Researcher: The target is a DUF6916 domain-containing protein from Oceanospirillaceae, possibly just one domain of it. The binder is a nanobody, numbered sequentially rather than by an antibody scheme.

Target: MEAITYDSMESLLGQQVTLSDQADNSVRLTISEVERTALDGDDWEAFAVSLEGQDDFRVPQGMYRLTHEAIGSGELFITAHGPTEYQAVISRKR

Starting nanobody: EVQLVESGGGVVQPGGSLRLSCVASRIDSDLGLMAWYRQTPGNQRDWLATILIGGETYYADSVKGRFTVSRDNAKNTVYLQMNSLRPEDTALYYCRDVNDGYWGQGTLVTVSS

Folding the sequences together gives this model.
């Protein structure tokens, strides 16, 4: 069962999630926005998740594991859009 | 069931080039957000590059400027062009559909003099 879906991310809006790398370093990010993208439709589940961090860490762009007790864990690609602003784009064939 | 097949690996001299391919095995499967990784014995897989469906690309610092990822959605294929290869690029190379969790079997690249 896929942990990272539009519905699961929307259900966590405003909550913190744990983002970890392969070396088990982790930070807490807040889900601040979940929006469907233009690709979303009958053939694709497609959405963007906005994530807010804090000034005391930086997340380099790359692949990470997102974890929350309500959904479990899943992997996603993170891009940085400011010192404390990040985004993940999900495009999954239905 | 979707399977990914990597190809194009081989033995090259330092400074050489290789082009890897990754293709979906089923005709009705579309490739989503695709990434390339590599792995050496005893280590975890390292992320190298990602390409979005729309063609936007991202690279790890270790390969930026030397590797180029591209895709041909009509052929359900993603490529990794590797230039200026170094012995430390020797590894098993994998492609992955990130959001669906599919991995390929890997293709071996050996860079040695």
């Amino acid at each position: 069962m896929e942990a990272i879906t539009y519905d699961s991310m929307e259900s966590l809006l405003g909550q913190q999630v744990t983002l970890s790398d392969q070396a088990d370093n982790s930070v807490r990010l807040t889900i601040s926005e979940v929006e469907r993208t233009a690709l979303d439709g009958d053939d694709w589940e497609a959405f963007a998740v906005s994530l807010e961090g804090q000034d005391d860490f930086r997340v380099p762009q790359g692949m990470y594991r997102l974890t929350h007790e309500a959904i479990g864990s899943g992997e996603l690609f993170i891009t940085a859009h400011g010192p404390t602003e990040y985004q993940a784009v999900i495009s999954r064939k239905r | 069931e979707v399977q990914l097949v990597e190809s194009g690996g081989g033995v090259v001299q330092p400074g050489g080039s290789l082009r890897l391919s990754c293709v979906a095995s089923r005709i009705d499967s579309d490739l989503g957000l695709m990434a390339w990784y590599r792995q050496t014995p005893g280590n975890q897989r390292d992320w190298l590059a990602t390409i979005l469906i729309g063609g936007e690309t991202y690279y790890a610092d270790s390969v930026k400027g030397r590797f180029t990822v591209s895709r041909d959605n009509a052929k359900n294929t993603v490529y990794l062009q590797m230039n200026s290869l170094r012995p430390e690029d020797t590894a098993l190379y994998y492609c992955r559909d990130v959001n669906d969790g599919y991995w390929g079997q890997g293709t071996l690249v050996t860079v040695s003099s």

How does the starting design sit?

Modeller: All structures and binding changes here are computed, not measured. In CDR1, Asp30 lies against target Trp44 and forms a salt bridge with target Lys93. In CDR2, Ile53 touches target Trp44 and Ser91, while Thr50 and Tyr58 join framework Trp47 around target Phe77. In CDR3, Val98 meets target Met63, Asn99 lies along the target strand from Ile90 to Arg92, and Arg96 and Asp100 form salt bridges with target Glu75 and Arg92, respectively. Framework Gln44 and Arg45 reach target Gln22.

Researcher: Each design builds on the best so far, the incumbent. What does Y58D do?

Modeller: Predicted affinity decreases. Binder Tyr58 rests against target Gln61, Phe77 and Thr79, a surface that a short, charged aspartate probably cannot cover. The variant has no reliable pose, so its own contacts are unknown.

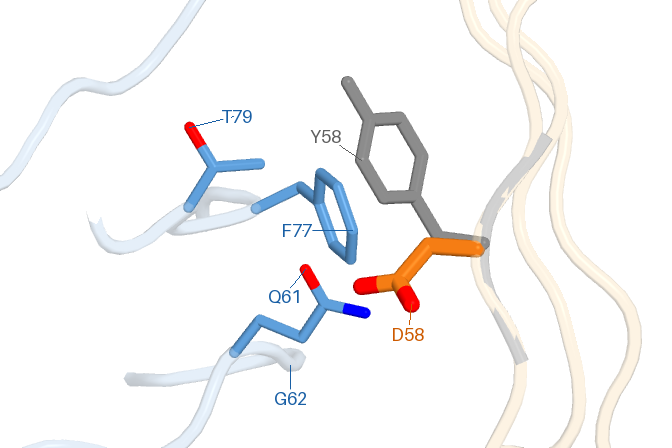
Y58D laid onto the earlier pose, with the old side chain gray, the new one orange, and target Gln61, Phe77 and Thr79 blue. Here and below, any dashes link polar atoms that lie close in one sampled model; the text counts only contacts that most of the models share.

Researcher: What about D30E in CDR1?

Modeller: Predicted affinity is essentially unchanged, and the starting design stays. Glutamate keeps the charge that pairs binder Asp30 with target Lys93, which may explain the tie, though its placement is uncertain.

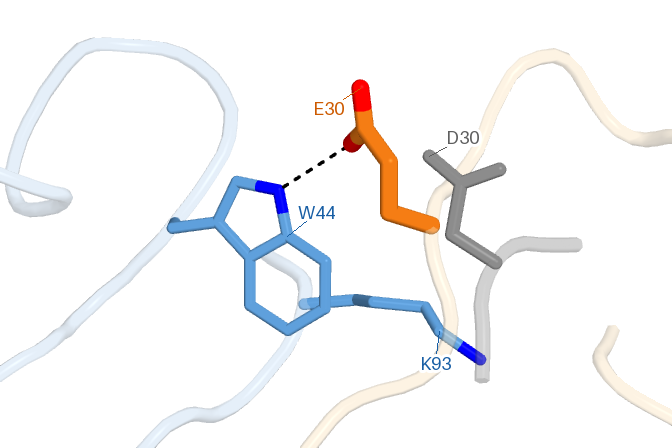
D30E beside target Trp44 and Lys93.

Researcher: And L31P/V98T, in CDR1 and CDR3?

Modeller: The pair decreases predicted affinity. Binder Leu31 only grazes target Trp44, while Val98 sits against target Met63. Proline restricts the backbone and threonine adds polarity to a hydrophobic contact. Either could be responsible, and no dependable pose emerges.

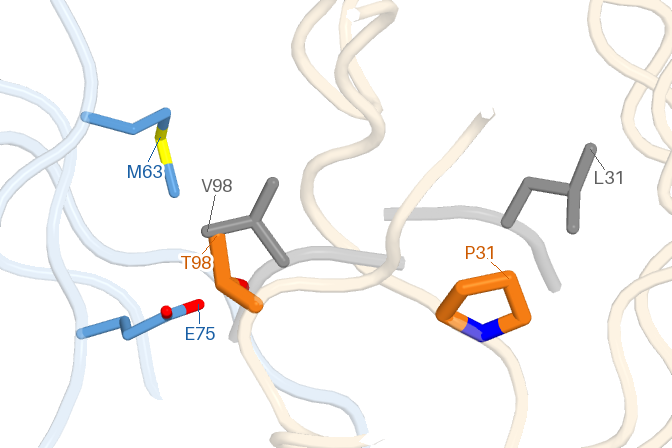
L31P/V98T with target Met63 and Glu75.

Researcher: How does V98N fare?

Modeller: Predicted affinity decreases here too. The asparagine cannot be placed with confidence, but like threonine it is more polar than valine, so target Met63 may prefer a nonpolar neighbour.

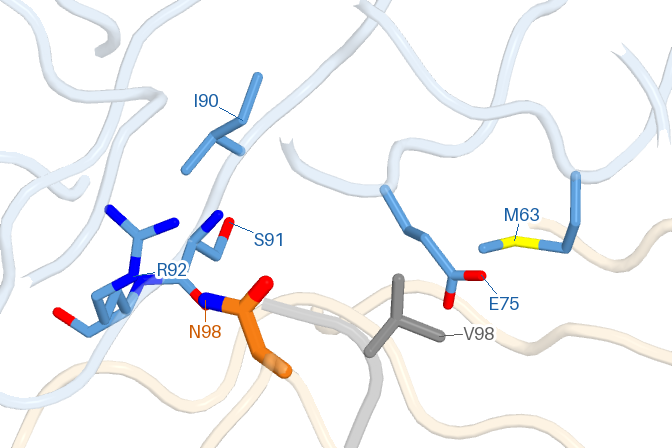
V98N laid onto the earlier pose, near target Met63, Glu75 and Ile90.

Researcher: What happens with L31Y/I53A?

Modeller: There is a decrease in predicted affinity. Alanine removes much of the CDR2 side chain that meets target Trp44 and Ser91, while tyrosine enlarges a marginal CDR1 residue. The pose is unresolved, and the two effects cannot be separated.

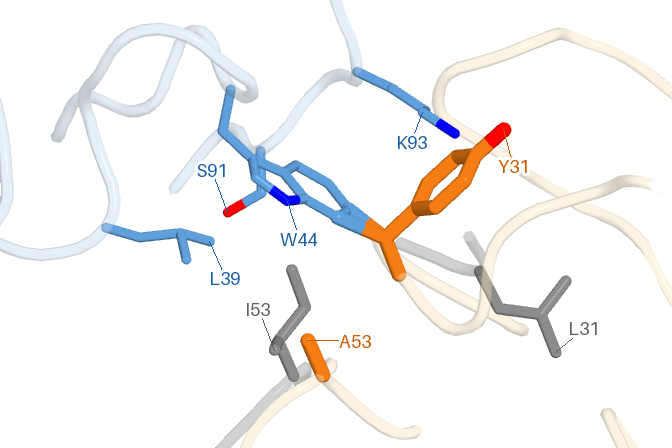
L31Y/I53A with target Leu39, Trp44, Ser91 and Lys93.

Researcher: And D100Y in CDR3?

Modeller: It decreases predicted affinity. Binder Asp100 lies against target Arg92 and pairs with its charge. Tyrosine is neutral and much larger, and its bulk may fit poorly here, although there is no trustworthy pose to check.

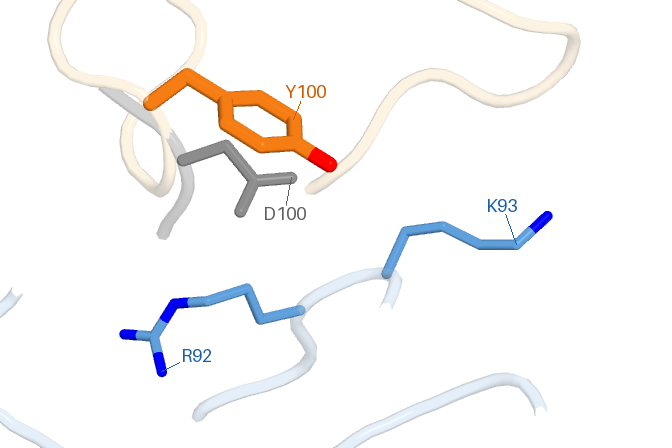
D100Y beside target Arg92 and Lys93.

Researcher: What does I53V do in CDR2?

Modeller: Predicted affinity increases, making this the incumbent. Where isoleucine touches target Trp44 and Ser91, valine meets target Leu39. Binder Tyr59 also gains a backbone hydrogen bond to target Gln61, while binder Asp30 stops packing against target Lys93 but keeps the salt bridge. A slightly smaller, still branched hydrophobic side chain may let CDR2 settle more closely.

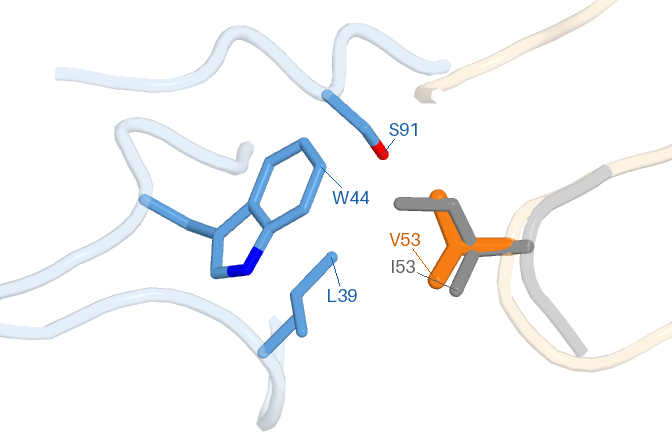
I53V among target Leu39, Trp44 and Ser91.

Researcher: With Val53 carried forward, what about Y58R?

Modeller: Predicted affinity decreases sharply, and the pose becomes uncertain. Both aspartate and arginine now fare worse than tyrosine, suggesting that the patch of target Gln61, Phe77 and Thr79 suits an uncharged aromatic ring.

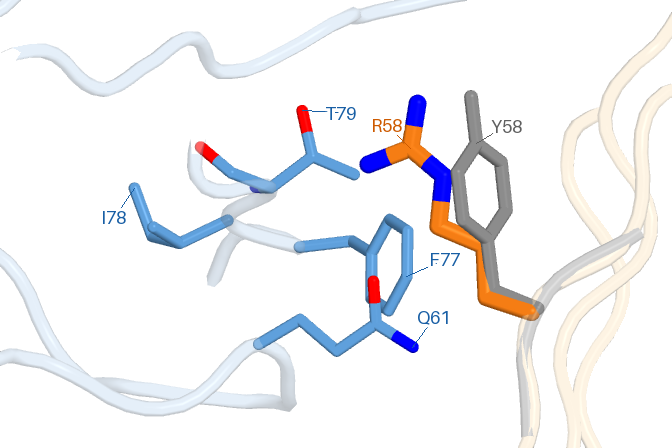
Y58R laid onto the earlier pose, near target Gln61, Phe77 and Thr79.

Researcher: And N99D in CDR3?

Modeller: That brings a large decrease in predicted affinity. Binder Asn99 touches target Ile90, Ser91 and Arg92, hydrogen-bonding to the Ser91 backbone and making a backbone hydrogen bond to Arg92. Aspartate has a similar shape, but its side chain is charged and cannot donate a hydrogen bond. That plausibly suits the strand poorly, though its position is unresolved.

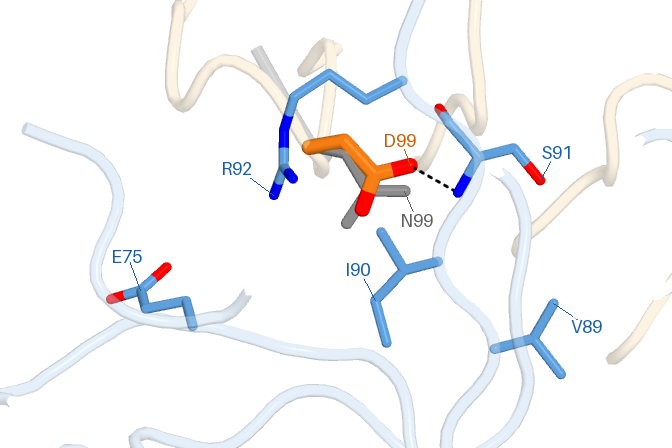
N99D with target Glu75, Ile90, Ser91 and Arg92.

Researcher: How about T50S/N99I?

Modeller: Predicted affinity decreases steeply. Serine removes a methyl group from the CDR2 residue touching target Phe77, and isoleucine lacks asparagine's means of bonding to the target Ser91 backbone. Either loss could matter, and the new contacts cannot be read reliably.

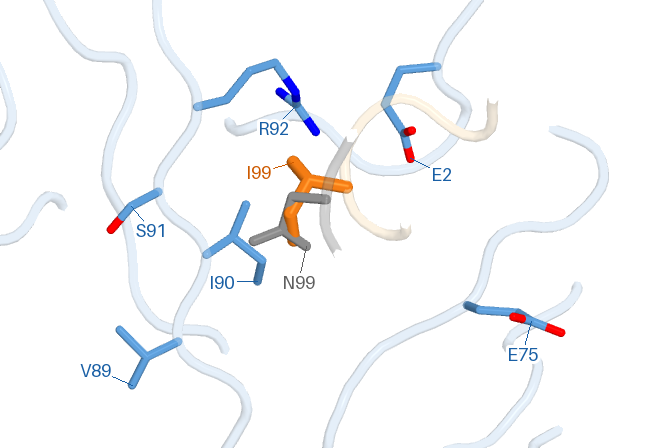
N99I near target Ile90, Ser91 and Arg92.

Researcher: What comes of D30Y/D100N?

Modeller: Predicted affinity increases greatly, and both mutations join Val53 in the incumbent. Binder Tyr30 keeps the contact with target Trp44 but gives up the salt bridge to target Lys93. Binder Asp100, by this stage only brushing target Arg92, becomes an asparagine that rests against it and hydrogen-bonds to the target Lys93 backbone. Aromatic packing, the new hydrogen bond or both may explain the gain. Neither aspartate appears essential, despite the positive charges nearby.

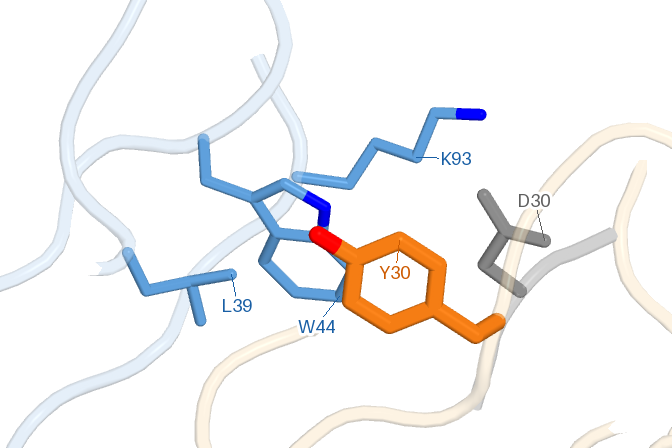
D30Y with target Leu39, Trp44 and Lys93.

Researcher: From there, what does T50A/N100Y do?

Modeller: It strongly decreases predicted affinity, leaving no settled pose. Alanine offers target Phe77 less surface than threonine, and tyrosine replaces the amide bonded to the target Lys93 backbone. The result echoes D100Y, but T50A may contribute too.

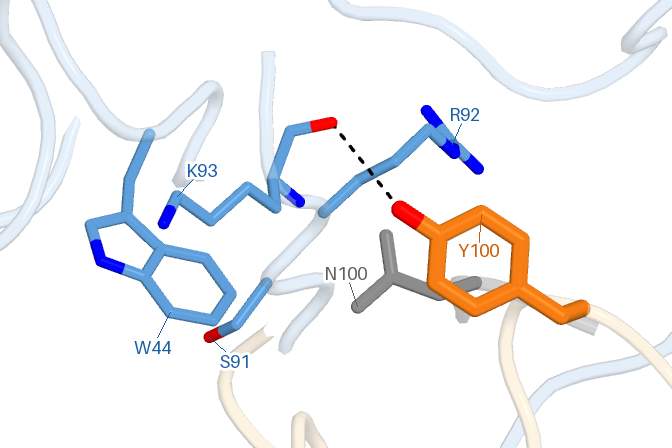
N100Y near target Trp44, Arg92 and Lys93.

Researcher: And L31I/N99G?

Modeller: Again predicted affinity decreases markedly. Binder Leu31 has little contact with target Trp44, whereas glycine removes a whole side chain from the target strand around Ser91 and may loosen CDR3. That makes N99G a plausible cause, but it is not isolated and the pose is doubtful.

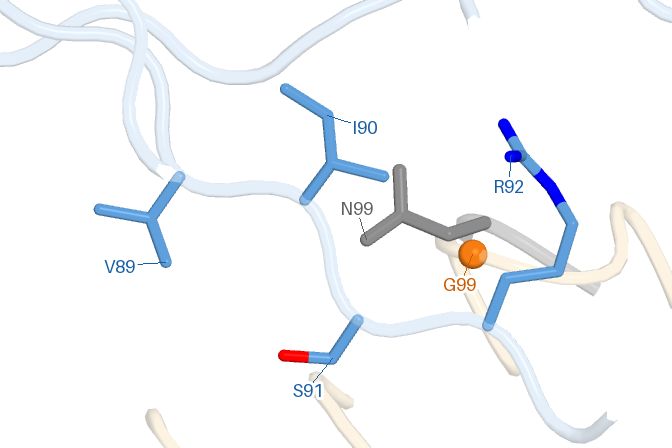
N99G beside target Ile90, Ser91 and Arg92.

Researcher: What about Y30S/Y58R?

Modeller: The decrease in predicted affinity is large. The binder loses the rings that meet target Trp44 and Phe77, and no clear placement remains. Y58R is already costly alone, so the effect of Y30S is unknown.

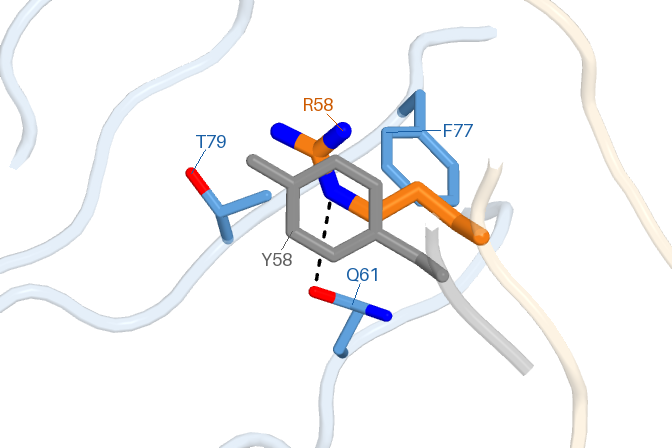
Y58R with target Gln61, Phe77 and Thr79.

Researcher: How does N99Y fare?

Modeller: Predicted affinity increases substantially, and this becomes the incumbent. Binder Tyr99 keeps the contact with target Ile90 and the backbone hydrogen bond to target Arg92. It also reaches target Leu76 and bonds to the backbone of target Phe77 instead of Ser91. Binder Asn100 no longer rests against target Arg92. The ring probably covers hydrophobic surface while carrying a hydrogen-bond donor farther across the strands, a combination that aspartate, isoleucine and glycine cannot offer.

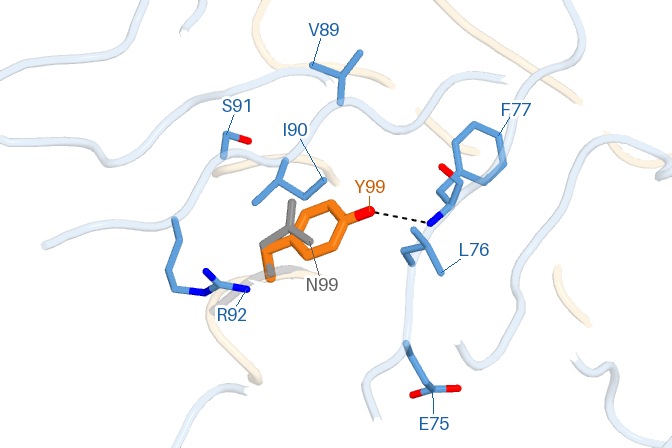
N99Y among target Leu76, Phe77, Ile90 and Arg92.

Researcher: With Tyr99 in place, what does S29P/L52Y do?

Modeller: Predicted affinity decreases, and the nanobody sits differently. In CDR1, Ser29 skims target Lys93, while proline has no lasting contact. In CDR2, Leu52 has no consistent partner, but tyrosine meets target Asn25 and bonds to the target Arg58 backbone. These added contacts apparently do not make up for the shifted pose or the proline.

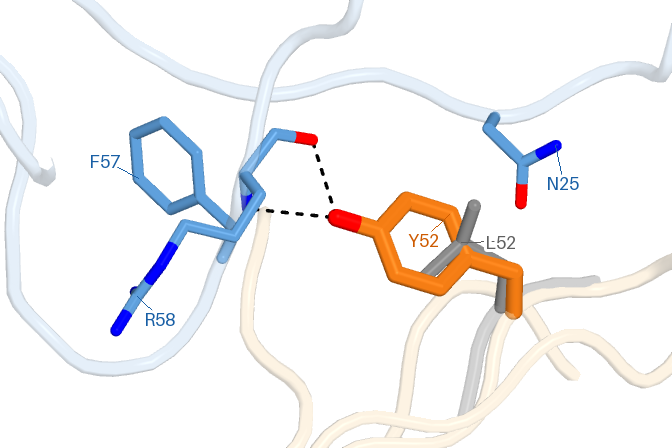
L52Y near target Asn25, Phe57 and Arg58, with the old binder laid onto the new pose.

Researcher: And T50F/N100P?

Modeller: Together they decrease predicted affinity severely. Phenylalanine may crowd the space where binder Thr50 meets target Phe77, while proline constrains CDR3 and removes the amide bonded to target Lys93. Both explanations are tentative without a credible pose.

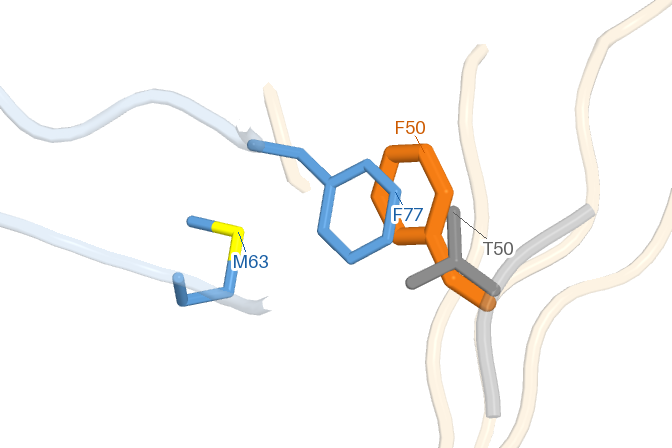
T50F beside target Met63 and Phe77.

Researcher: What about L33H in CDR1?

Modeller: Predicted affinity decreases greatly, so the incumbent stays. Binder Leu33 makes a backbone hydrogen bond to target Ser91. Histidine touches and hydrogen-bonds to that serine and bonds to the target Val89 backbone, while binder Tyr99 and Asn100 gain packing against target Arg92. However, binder Tyr30 loses target Trp44, and binder Val53 loses target Leu39. Those hydrophobic contacts may be worth more than the gains.

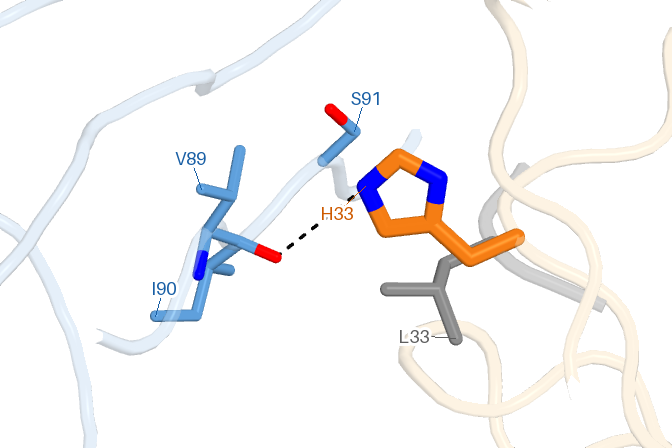
L33H with target Val89, Ile90 and Ser91.

Researcher: Which design is best overall?

Modeller: The one carrying D30Y/I53V/N99Y/D100N, which has a confidently modelled interface and much higher predicted affinity than the start.

Its sequence: EVQLVESGGGVVQPGGSLRLSCVASRIDSYLGLMAWYRQTPGNQRDWLATILVGGETYYADSVKGRFTVSRDNAKNTVYLQMNSLRPEDTALYYCRDVYNGYWGQGTLVTVSS

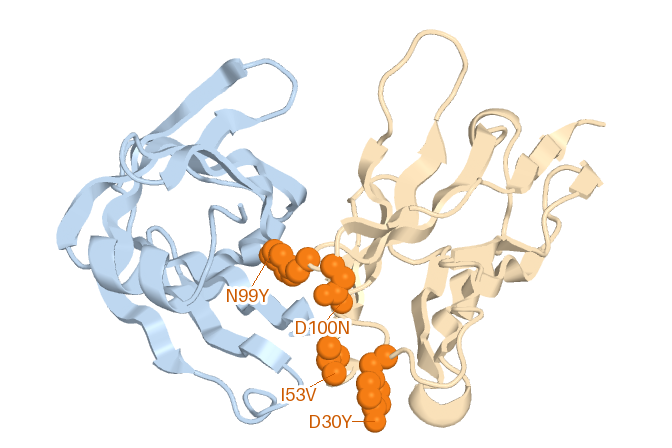
The final complex, with the target pale blue, the binder pale orange and the D30Y/I53V/N99Y/D100N side chains as orange spheres.

Researcher: What does this target want from a binder?

Modeller: The predictions favor aromatic packing combined with hydrogen bonds to the target's backbone. Binder Tyr99 does both, against target Leu76, Phe77 and Ile90. Binder Tyr58, Trp47 and the small Thr50 surround target Phe77, and a compact, hydrophobic Val53 suits target Leu39. Binder Tyr30 against target Trp44 and a neutral Asn100 bonding to target Lys93 are favored as a pair. Backbone hydrogen bonds at binder Leu33, Arg45 and Tyr59 and the salt bridge from binder Arg96 to target Glu75 add support.

The predictions disfavor charge at binder position 58, aspartate at 99, tyrosine at 100 and, in the starting design, a polar residue at 98. Replacing binder Thr50 also looks risky, although it only ever changes alongside another residue. New polar contacts appear to be a poor trade when they cost the packing against target Trp44 and Leu39.